Mutating a nanobody against an Aeromonas tetratricopeptide repeat protein

Target, a tetratricopeptide repeat protein from Aeromonas: MPGRVILGGLLACLVSGALAQETVRPVPWLLEQVRIGEARGREDLVSNSLYSLSLVEPDHPELLAAQARQALRQGKTREAGALLARLGKQDPDSALYRQGMANLALNEPARRQQLQ

Starting nanobody, numbered sequentially: QVQLQESGGGLVQPGGSLRLSCAASGSISSNFIMGWYRQTPGNQRELVATINNFGIAYYADSLKGRFTISRENAENTVYLQMNSLKPEDTAIYYCKYVQWTPSFGPDEYWGQGTQVTVSS

A model of the two together, with the target as the first chain:
Amino acid sequence: MPGRVILGGLLACLVSGALAQETVRPVPWLLEQVRIGEARGREDLVSNSLYSLSLVEPDHPELLAAQARQALRQGKTREAGALLARLGKQDPDSALYRQGMANLALNEPARRQQLQ
Amino acid sequence: QVQLQESGGGLVQPGGSLRLSCAASGSISSNFIMGWYRQTPGNQRELVATINNFGIAYYADSLKGRFTISRENAENTVYLQMNSLKPEDTAIYYCKYVQWTPSFGPDEYWGQGTQVTVSS
Repeated sequence: MPGRVILGGLLACLVSGALAQETVRPVPWLLEQVRIGEARGREDLVSNSLYSLSLVEPDHPELLAAQARQALRQGKTREAGALLARLGKQDPDSALYRQGMANLALNEPARRQQLQ
Repeated sequence: QVQLQESGGGLVQPGGSLRLSCAASGSISSNFIMGWYRQTPGNQRELVATINNFGIAYYADSLKGRFTISRENAENTVYLQMNSLKPEDTAIYYCKYVQWTPSFGPDEYWGQGTQVTVSS
């Protein structure tokens, strides 16, 4: 069983000056934080959340896809390709894999030429 | 360069409590995760708990809510409160610091470890 994520942050500490903890299911919650970070352009939240998710489920397909999206935003096309290769090995027919490969192709000059 | 200073370990009887602390200094990023791992002889280091700069904590399932990780807001120090200690909690406890800069990450750093011994 994956571990538990406990929200002990700003909401509780600001009021009491002590820890307050709420239990959440870690994988869906971490994936939501990644979604929020990506939508808001908060790469600090994305990096932090992806690292935390990797501690819980290192081979989760949503994790691999999000890591590849982050790598592409950072111009790291080789790293994105390696992450997508891992995702494709799990399930080459998945929408996550196929979307990721399409995005990779758009960010590589040789592959963009192939799509013309 | 990041340096980590751990303290708070020691000998305690079963059922007792200890509070570990870890202070990070040096080239500290605003985007980080700090945490604790532990290691018994002959085994690999095992995750205990992490907390990030947003205050979000994660705990390994094996700890069953006996341990609490915390940090002070705006502090580079994290604490591990260990309650209801059992002999199987005997280990070297290592602080780990992970950070990101705009150009690179994750950069990982380890403390030297502090011994916790739970024995009657």

Every structure and outcome here is a computed prediction of the interface, and none was measured at the bench.

Trial 1. Ile33→Thr/Ile56→Leu was predicted to make binding far weaker than in the parent, the starting nanobody. Ile33 in CDR1 had rested against the target's Asn48 and Tyr51, and Ile56 in CDR2 against its Trp29. The variant could not be placed reliably. Threonine offers less nonpolar surface and leucine branches differently, so either could have spoiled the fit.

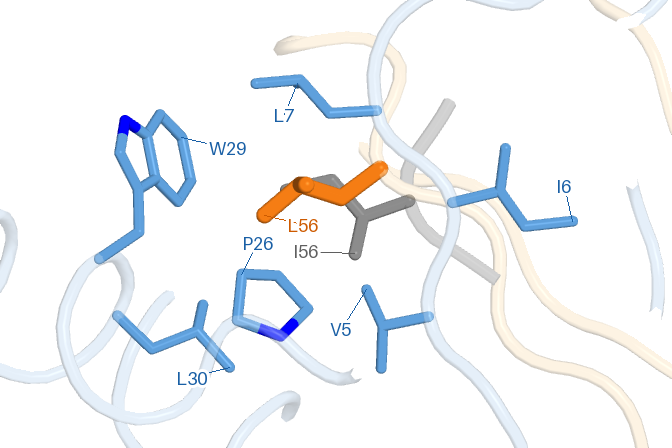
Ile56→Leu near target Pro26, Trp29 and Leu30, with the old side chain gray, the new one orange and target residues blue. Dashes in these pictures mark polar contacts in a single prediction; some don't hold up in repeat predictions, and the text doesn't count them.

Trial 2. Introduced into the parent, Phe32→Val/Phe54→Tyr severely impaired modelled binding, leaving no dependable complex. Phe32 in CDR1 had hydrogen-bonded through its backbone to the target's Asn48, while Phe54 in CDR2 lay against target Asp44, Leu45 and Asn48. Valine may have reshaped CDR1, or the tyrosine hydroxyl may have lacked room.

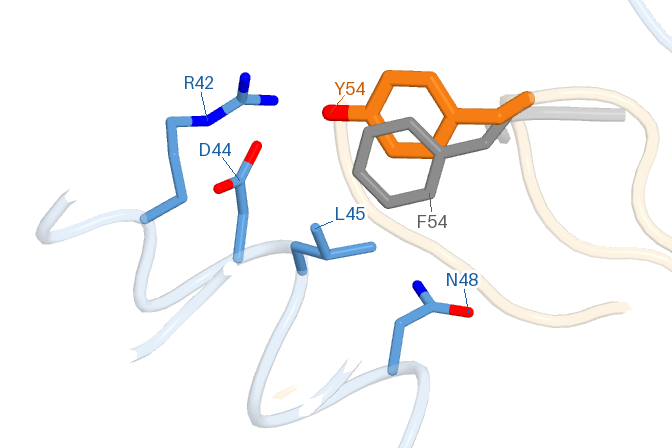
Phe54→Tyr, overlaid on the parent's pose, with target Asp44, Leu45 and Asn48.

Trial 3. The Ile56→Val/Glu108→Asp form was predicted to perform far worse than the parent, and its position on the target was uncertain. Ile56 had contacted the target's Trp29, and Glu108 in CDR3 had hydrogen-bonded to its Tyr51. Each mutation removed one carbon, so lost reach is a plausible cause, though the pairing hid which mattered.

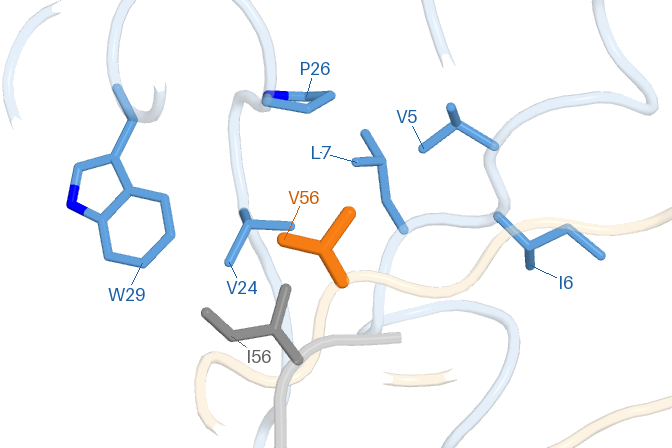
Ile56→Val beside target Leu7, Pro26 and Trp29.

Trial 4. Ile33→Lys was estimated to diminish binding sharply, and no convincing arrangement emerged. This single mutation showed that position 33 was sensitive in its own right. Isoleucine had supplied a compact nonpolar surface to the target's Asn48 and Tyr51, and a long, charged lysine probably could not occupy that space without losing contact with water.

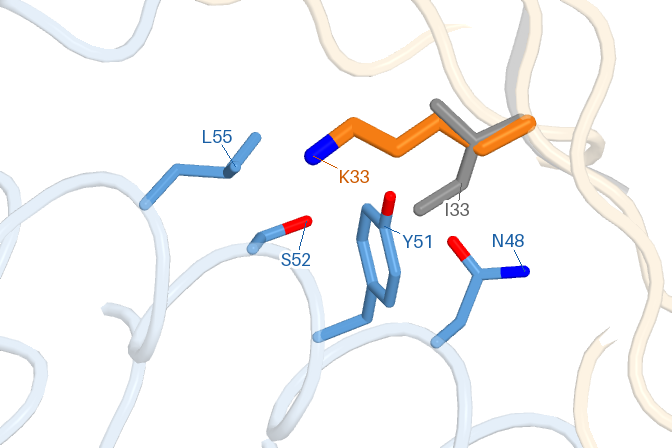
Ile33→Lys, overlaid on the parent's pose, with target Asn48, Tyr51, Ser52 and Leu55.

Trial 5. Gly105→Asp made predicted binding stronger, and the variant became the parent. The CDR3 glycine had made no consistent contact, whereas aspartate formed a salt bridge with Lys76 in a target loop. The binder's Ser103 gained a backbone hydrogen bond to that lysine and its Phe104 reached target Glu43, although Pro106 lost touch with target Tyr51. The charge pair seems to have anchored the loop, despite the like charge of the target's Glu79 nearby.

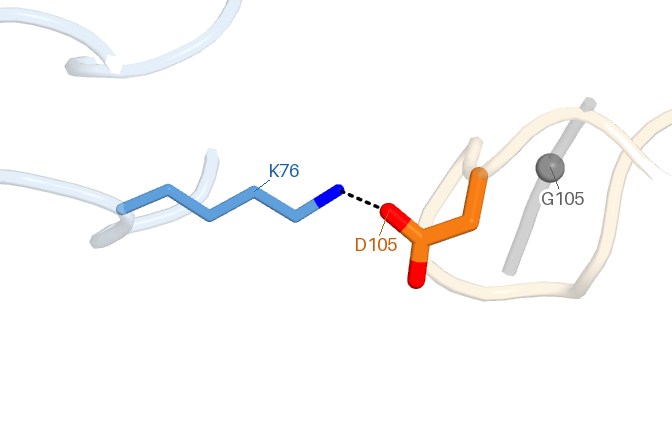
Gly105→Asp with target Lys76.

Trial 6. In the new parent, Ala57→Phe/Phe104→Gln greatly impaired computed binding, and the variant found no settled position. Ala57 in CDR2 had made a main-chain hydrogen bond with the backbone of target Ile6, and Phe104 had lain against target Glu43 and Gln74. A bulky ring at 57 may have crowded that backbone pairing, or polar glutamine may have been a poor substitute at 104.

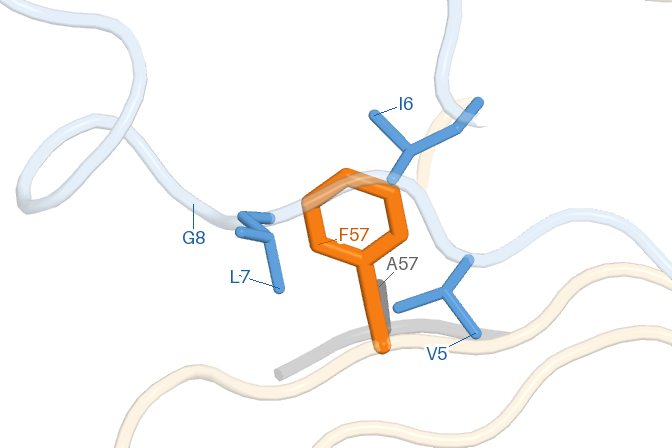
Ala57→Phe, overlaid on the parent's pose, with target Val5, Ile6, Leu7 and Gly8.

Trial 7. The Ile56→Thr/Pro102→Asp form outperformed the parent in the prediction, and both mutations were carried forward. Ile56 had leaned on the target's Leu7 and Trp29, while threonine only grazed Val5, Ile6 and Trp29. Position 102 in CDR3 had no lasting contact before or after. Next door, Ser103 traded its backbone hydrogen bond to target Lys76 for one to Ser47 and met Glu43, and the binder's Phe104 added target Gln70. Replacing proline may have let the loop settle differently, but neither mutation was tested alone.

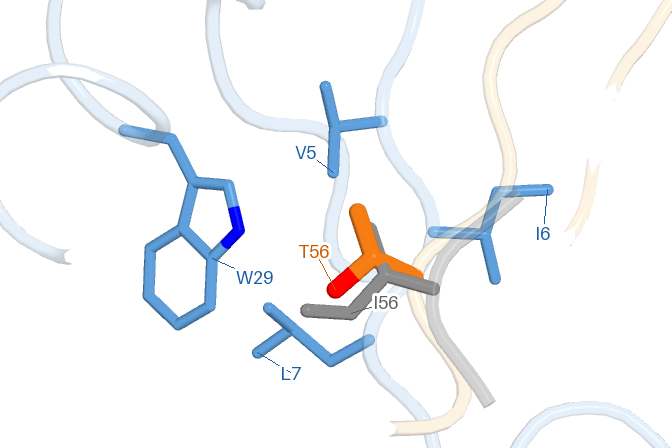
Ile56→Thr with target Val5, Ile6, Leu7 and Trp29.

Trial 8. Asn31→Asp/Ile33→Arg was estimated to reduce binding steeply, with no trustworthy model of the complex. Asn31 in CDR1 had sat against the target's Asp44, hydrogen-bonding to its backbone and to Asn48. Aspartate would lose the amide donor and bring a negative charge up to Asp44. Arginine at 33 put a long cation where isoleucine had met target Asn48 and Tyr51, much as lysine had. Either could have sufficed.

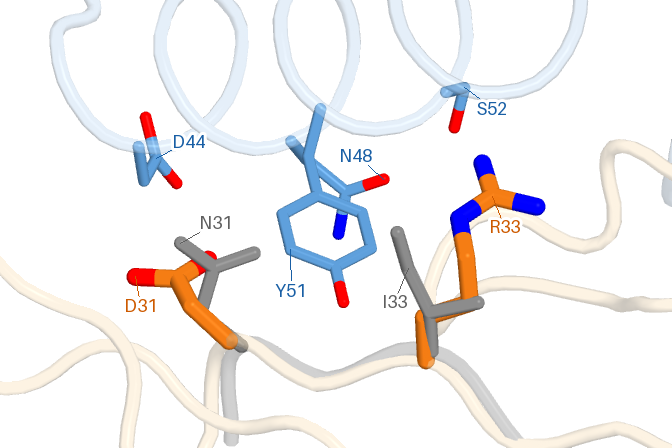
Asn31→Asp/Ile33→Arg, overlaid on the parent's pose, with target Asp44, Asn48, Tyr51 and Ser52.

Trial 9. Gly55→Ser/Phe104→Lys made modelled binding much weaker and left the docking unresolved. Gly55 in CDR2 had shared a backbone hydrogen bond with target Gly8, perhaps in a conformation that serine adopts less easily. Phe104 had covered the target's Glu43, Gln70 and Gln74, and lysine would bring a positive charge near its Lys76. The two effects could not be separated.

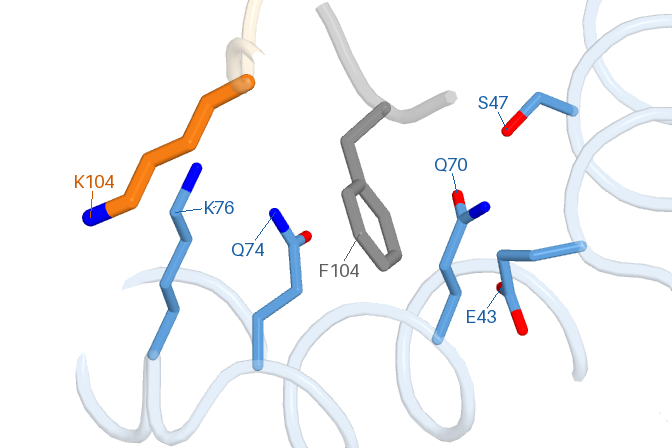
Phe104→Lys, overlaid on the parent's pose, with target Glu43, Gln70, Gln74 and Lys76.

Trial 10. On its own, Asn31→Ile badly impaired predicted binding, and no reliable placement remained. Isoleucine is close to asparagine in size, but its side chain cannot hydrogen-bond to the target's Asp44 backbone or Asn48. Together with the aspartate variant, this suggested that the site needs a neutral polar group able to donate hydrogen bonds.

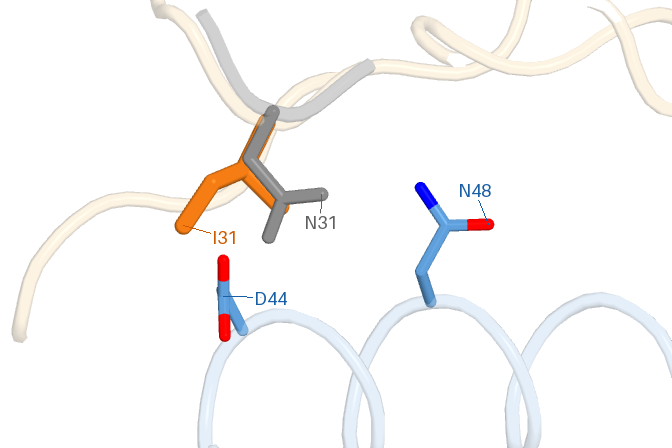
Asn31→Ile, overlaid on the parent's pose, with target Asp44 and Asn48.

Trial 11. The Tyr58→Val/Tyr59→Asp form was computed to perform better than the parent and replaced it. In CDR2, Tyr58 had touched the target's Gly3, Pro26 and Val56, and valine kept only Val56. Tyr59 had paired its backbone with target Arg4 and rested on Ile6, whereas aspartate merely brushed Val56. These losses do not explain the gain, though they hint that contacts with the target's N-terminal stretch were dispensable.

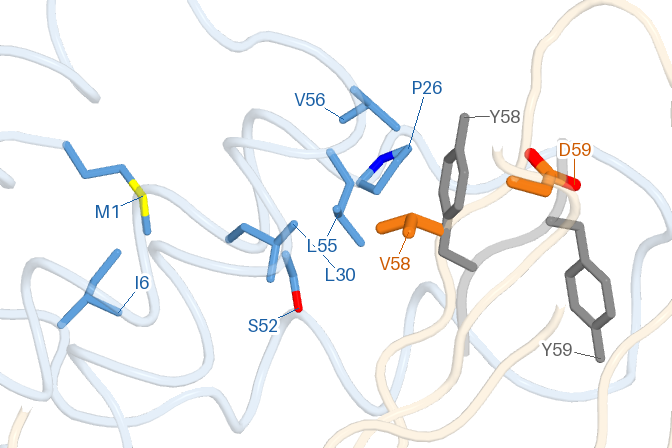
Tyr58→Val/Tyr59→Asp with target Ile6, Pro26, Leu55 and Val56.

Trial 12. Phe104→Pro was estimated to leave binding about the same, so the parent was kept. Proline held on to the target's Gln74 but gave up the phenylalanine's contacts with Glu43 and Gln70. An aromatic ring was apparently unnecessary here, and a small nonpolar residue against Gln74 could serve.

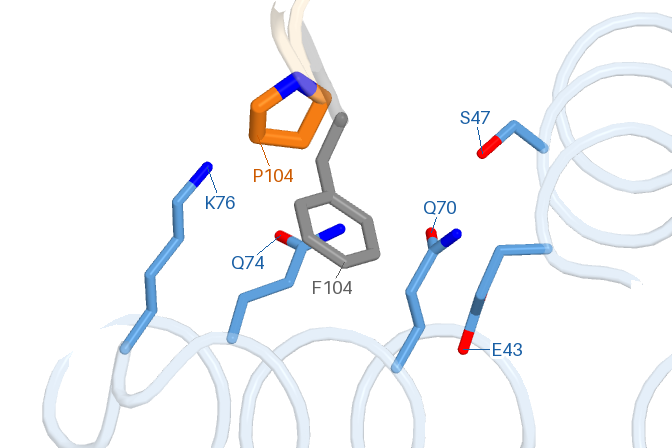
Phe104→Pro with target Glu43, Gln70 and Gln74.

Trial 13. Asn52→Asp made predicted binding far weaker, with no well-defined complex. Asn52 in CDR2 had nestled against the target's Asn48 and hydrogen-bonded to it. Aspartate has nearly the same shape, which points to chemistry as the cause: it lacks the amide donor and would add a charge to a closely fitted polar cluster.

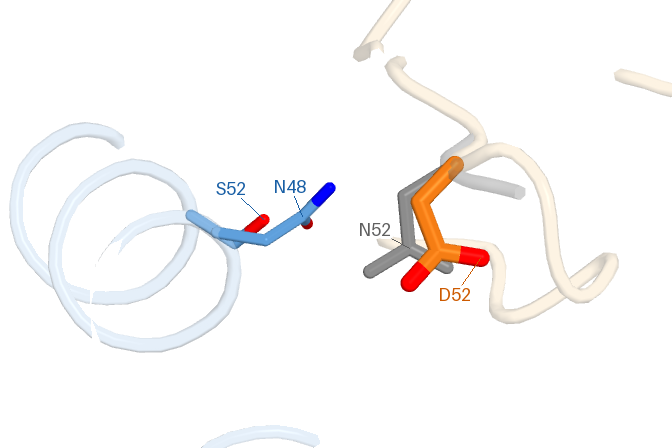
Asn52→Asp, overlaid on the parent's pose, with target Asn48 and Ser52.

Trial 14. Introducing Phe54→Arg/Pro106→Ala heavily impaired modelled binding, and the nanobody's position became uncertain. Phe54 had lain against the target's Leu45 and Asn48, and Pro106 in CDR3 had by now regained target Tyr51. Arginine is a poor partner for leucine, and alanine would loosen the loop and offer Tyr51 less surface. Like tyrosine earlier, arginine added polarity at 54, but again a second mutation clouded the cause.

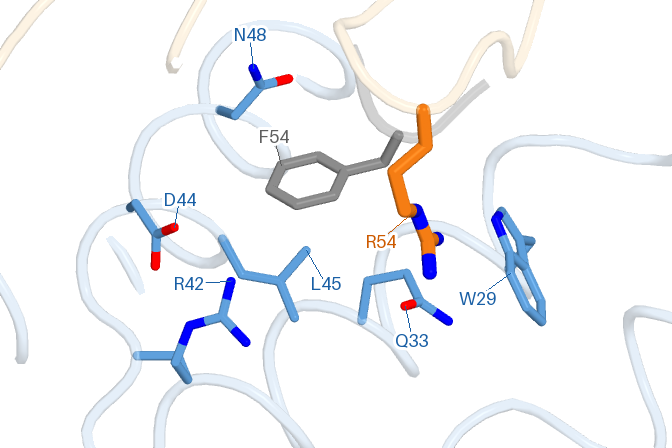
Phe54→Arg, overlaid on the parent's pose, with target Arg42, Asp44, Leu45 and Asn48.

Trial 15. The Asp59→Tyr/Phe104→Leu form was predicted to perform on a par with the parent, which was retained. The nanobody shifted on the target. The restored Tyr59 only skimmed target Val56, as aspartate had, and Leu104, like proline, kept just target Gln74. Barring effects that cancelled, both positions had some latitude, which hints that Val58 mattered more than Asp59 in trial 11.

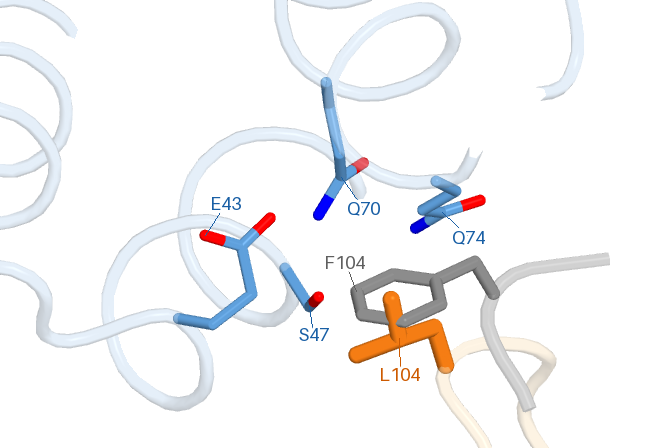
Phe104→Leu with target Glu43, Ser47, Gln70 and Gln74.

Trial 16. Thr56→Ile/Val98→Met was estimated to diminish binding greatly. In this parent, Thr56 hydrogen-bonded to the target's Trp29 and lay against Trp29 and Leu30, and isoleucine kept only Leu30. Met98 in CDR3 still touched target Tyr51, as valine had, but the binder moved, and its Pro106 and Glu108 both lost their hold on that tyrosine. The larger methionine may have pried them away, though the missing threonine hydroxyl could also have contributed.

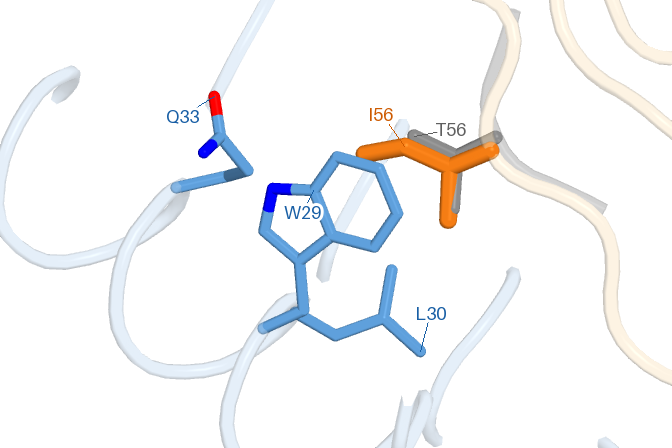
Thr56→Ile with target Trp29, Leu30 and Gln33.

Trial 17. Asn53→Leu made computed binding weaker, though less drastically than the other losses. Asn53 in CDR2 had hydrogen-bonded to the target's Asn48, which leucine scarcely reached. The neighboring Asn52 and Phe54 also stopped fitting closely against Asn48, suggesting that this bond had helped hold the loop to the helix.

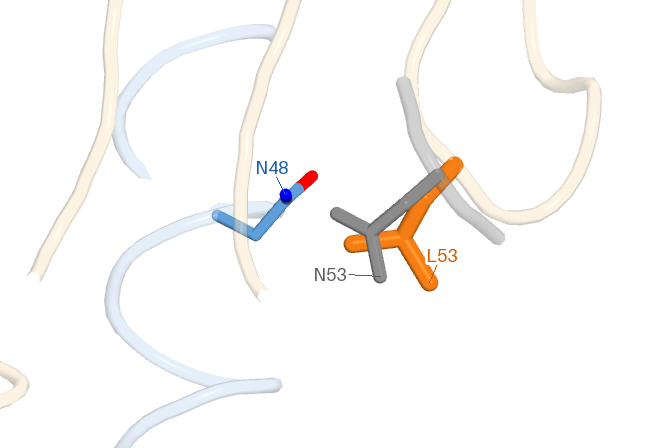
Asn53→Leu with target Asn48.

Trial 18. Placed in the parent, Lys96→Gly profoundly impaired predicted binding, and no credible complex was obtained. Lys96, at the base of CDR3, had hydrogen-bonded to the target's Tyr51. Glycine removed that bond with the whole side chain, and may also have made the base of the loop too flexible.

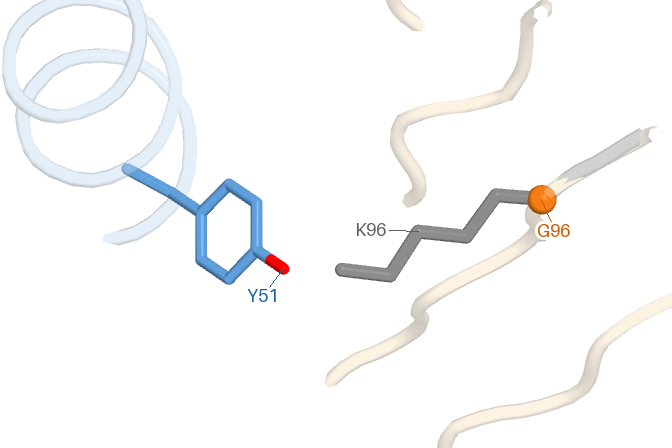
Lys96→Gly, overlaid on the parent's pose, with target Tyr51.

The best design was the one from trial 11, carrying Ile56→Thr/Tyr58→Val/Tyr59→Asp/Pro102→Asp/Gly105→Asp. It was predicted to bind far better than the starting nanobody, with a confidently modelled interface.

Final nanobody: QVQLQESGGGLVQPGGSLRLSCAASGSISSNFIMGWYRQTPGNQRELVATINNFGTAVDADSLKGRFTISRENAENTVYLQMNSLKPEDTAIYYCKYVQWTDSFDPDEYWGQGTQVTVSS

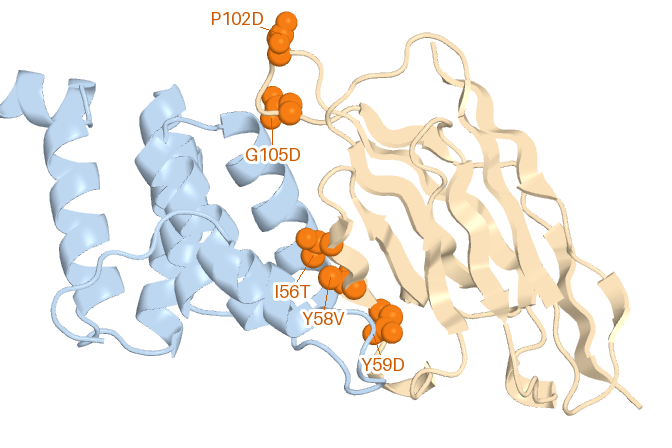
The whole final complex, with the target pale blue, the binder pale orange and side chains that differ from the start as orange spheres.

The predictions favor a binder built around the target's helical Asn48 and Tyr51. Asn48 wants neutral hydrogen-bonding partners, supplied by the binder's Asn31, Asn52, Asn53 and the backbone of Phe32, with Phe54 alongside against target Leu45. Tyr51 wants nonpolar neighbors, here Ile33, Val98, Trp100 and Pro106, plus hydrogen bonds from Lys96 and Glu108. Single mutations support the importance of binder positions 31, 33, 52, 53 and 96, while the rest is inferred from contacts or paired changes.

At the edges, the predictions favor an acidic residue at 105 facing target Lys76. The small Thr56 against target Trp29 and Leu30, and Val58 against target Val56, also look suitable, although each arrived with another mutation. Position 104 accepted phenylalanine, leucine or proline against target Gln74, and 59 appeared tolerant. The changes to avoid are a charge at 33, acidic or greasy replacements for the asparagines around target Asn48, and removal of Lys96, with more tentative warnings against added polarity at 54 and extra bulk at 98.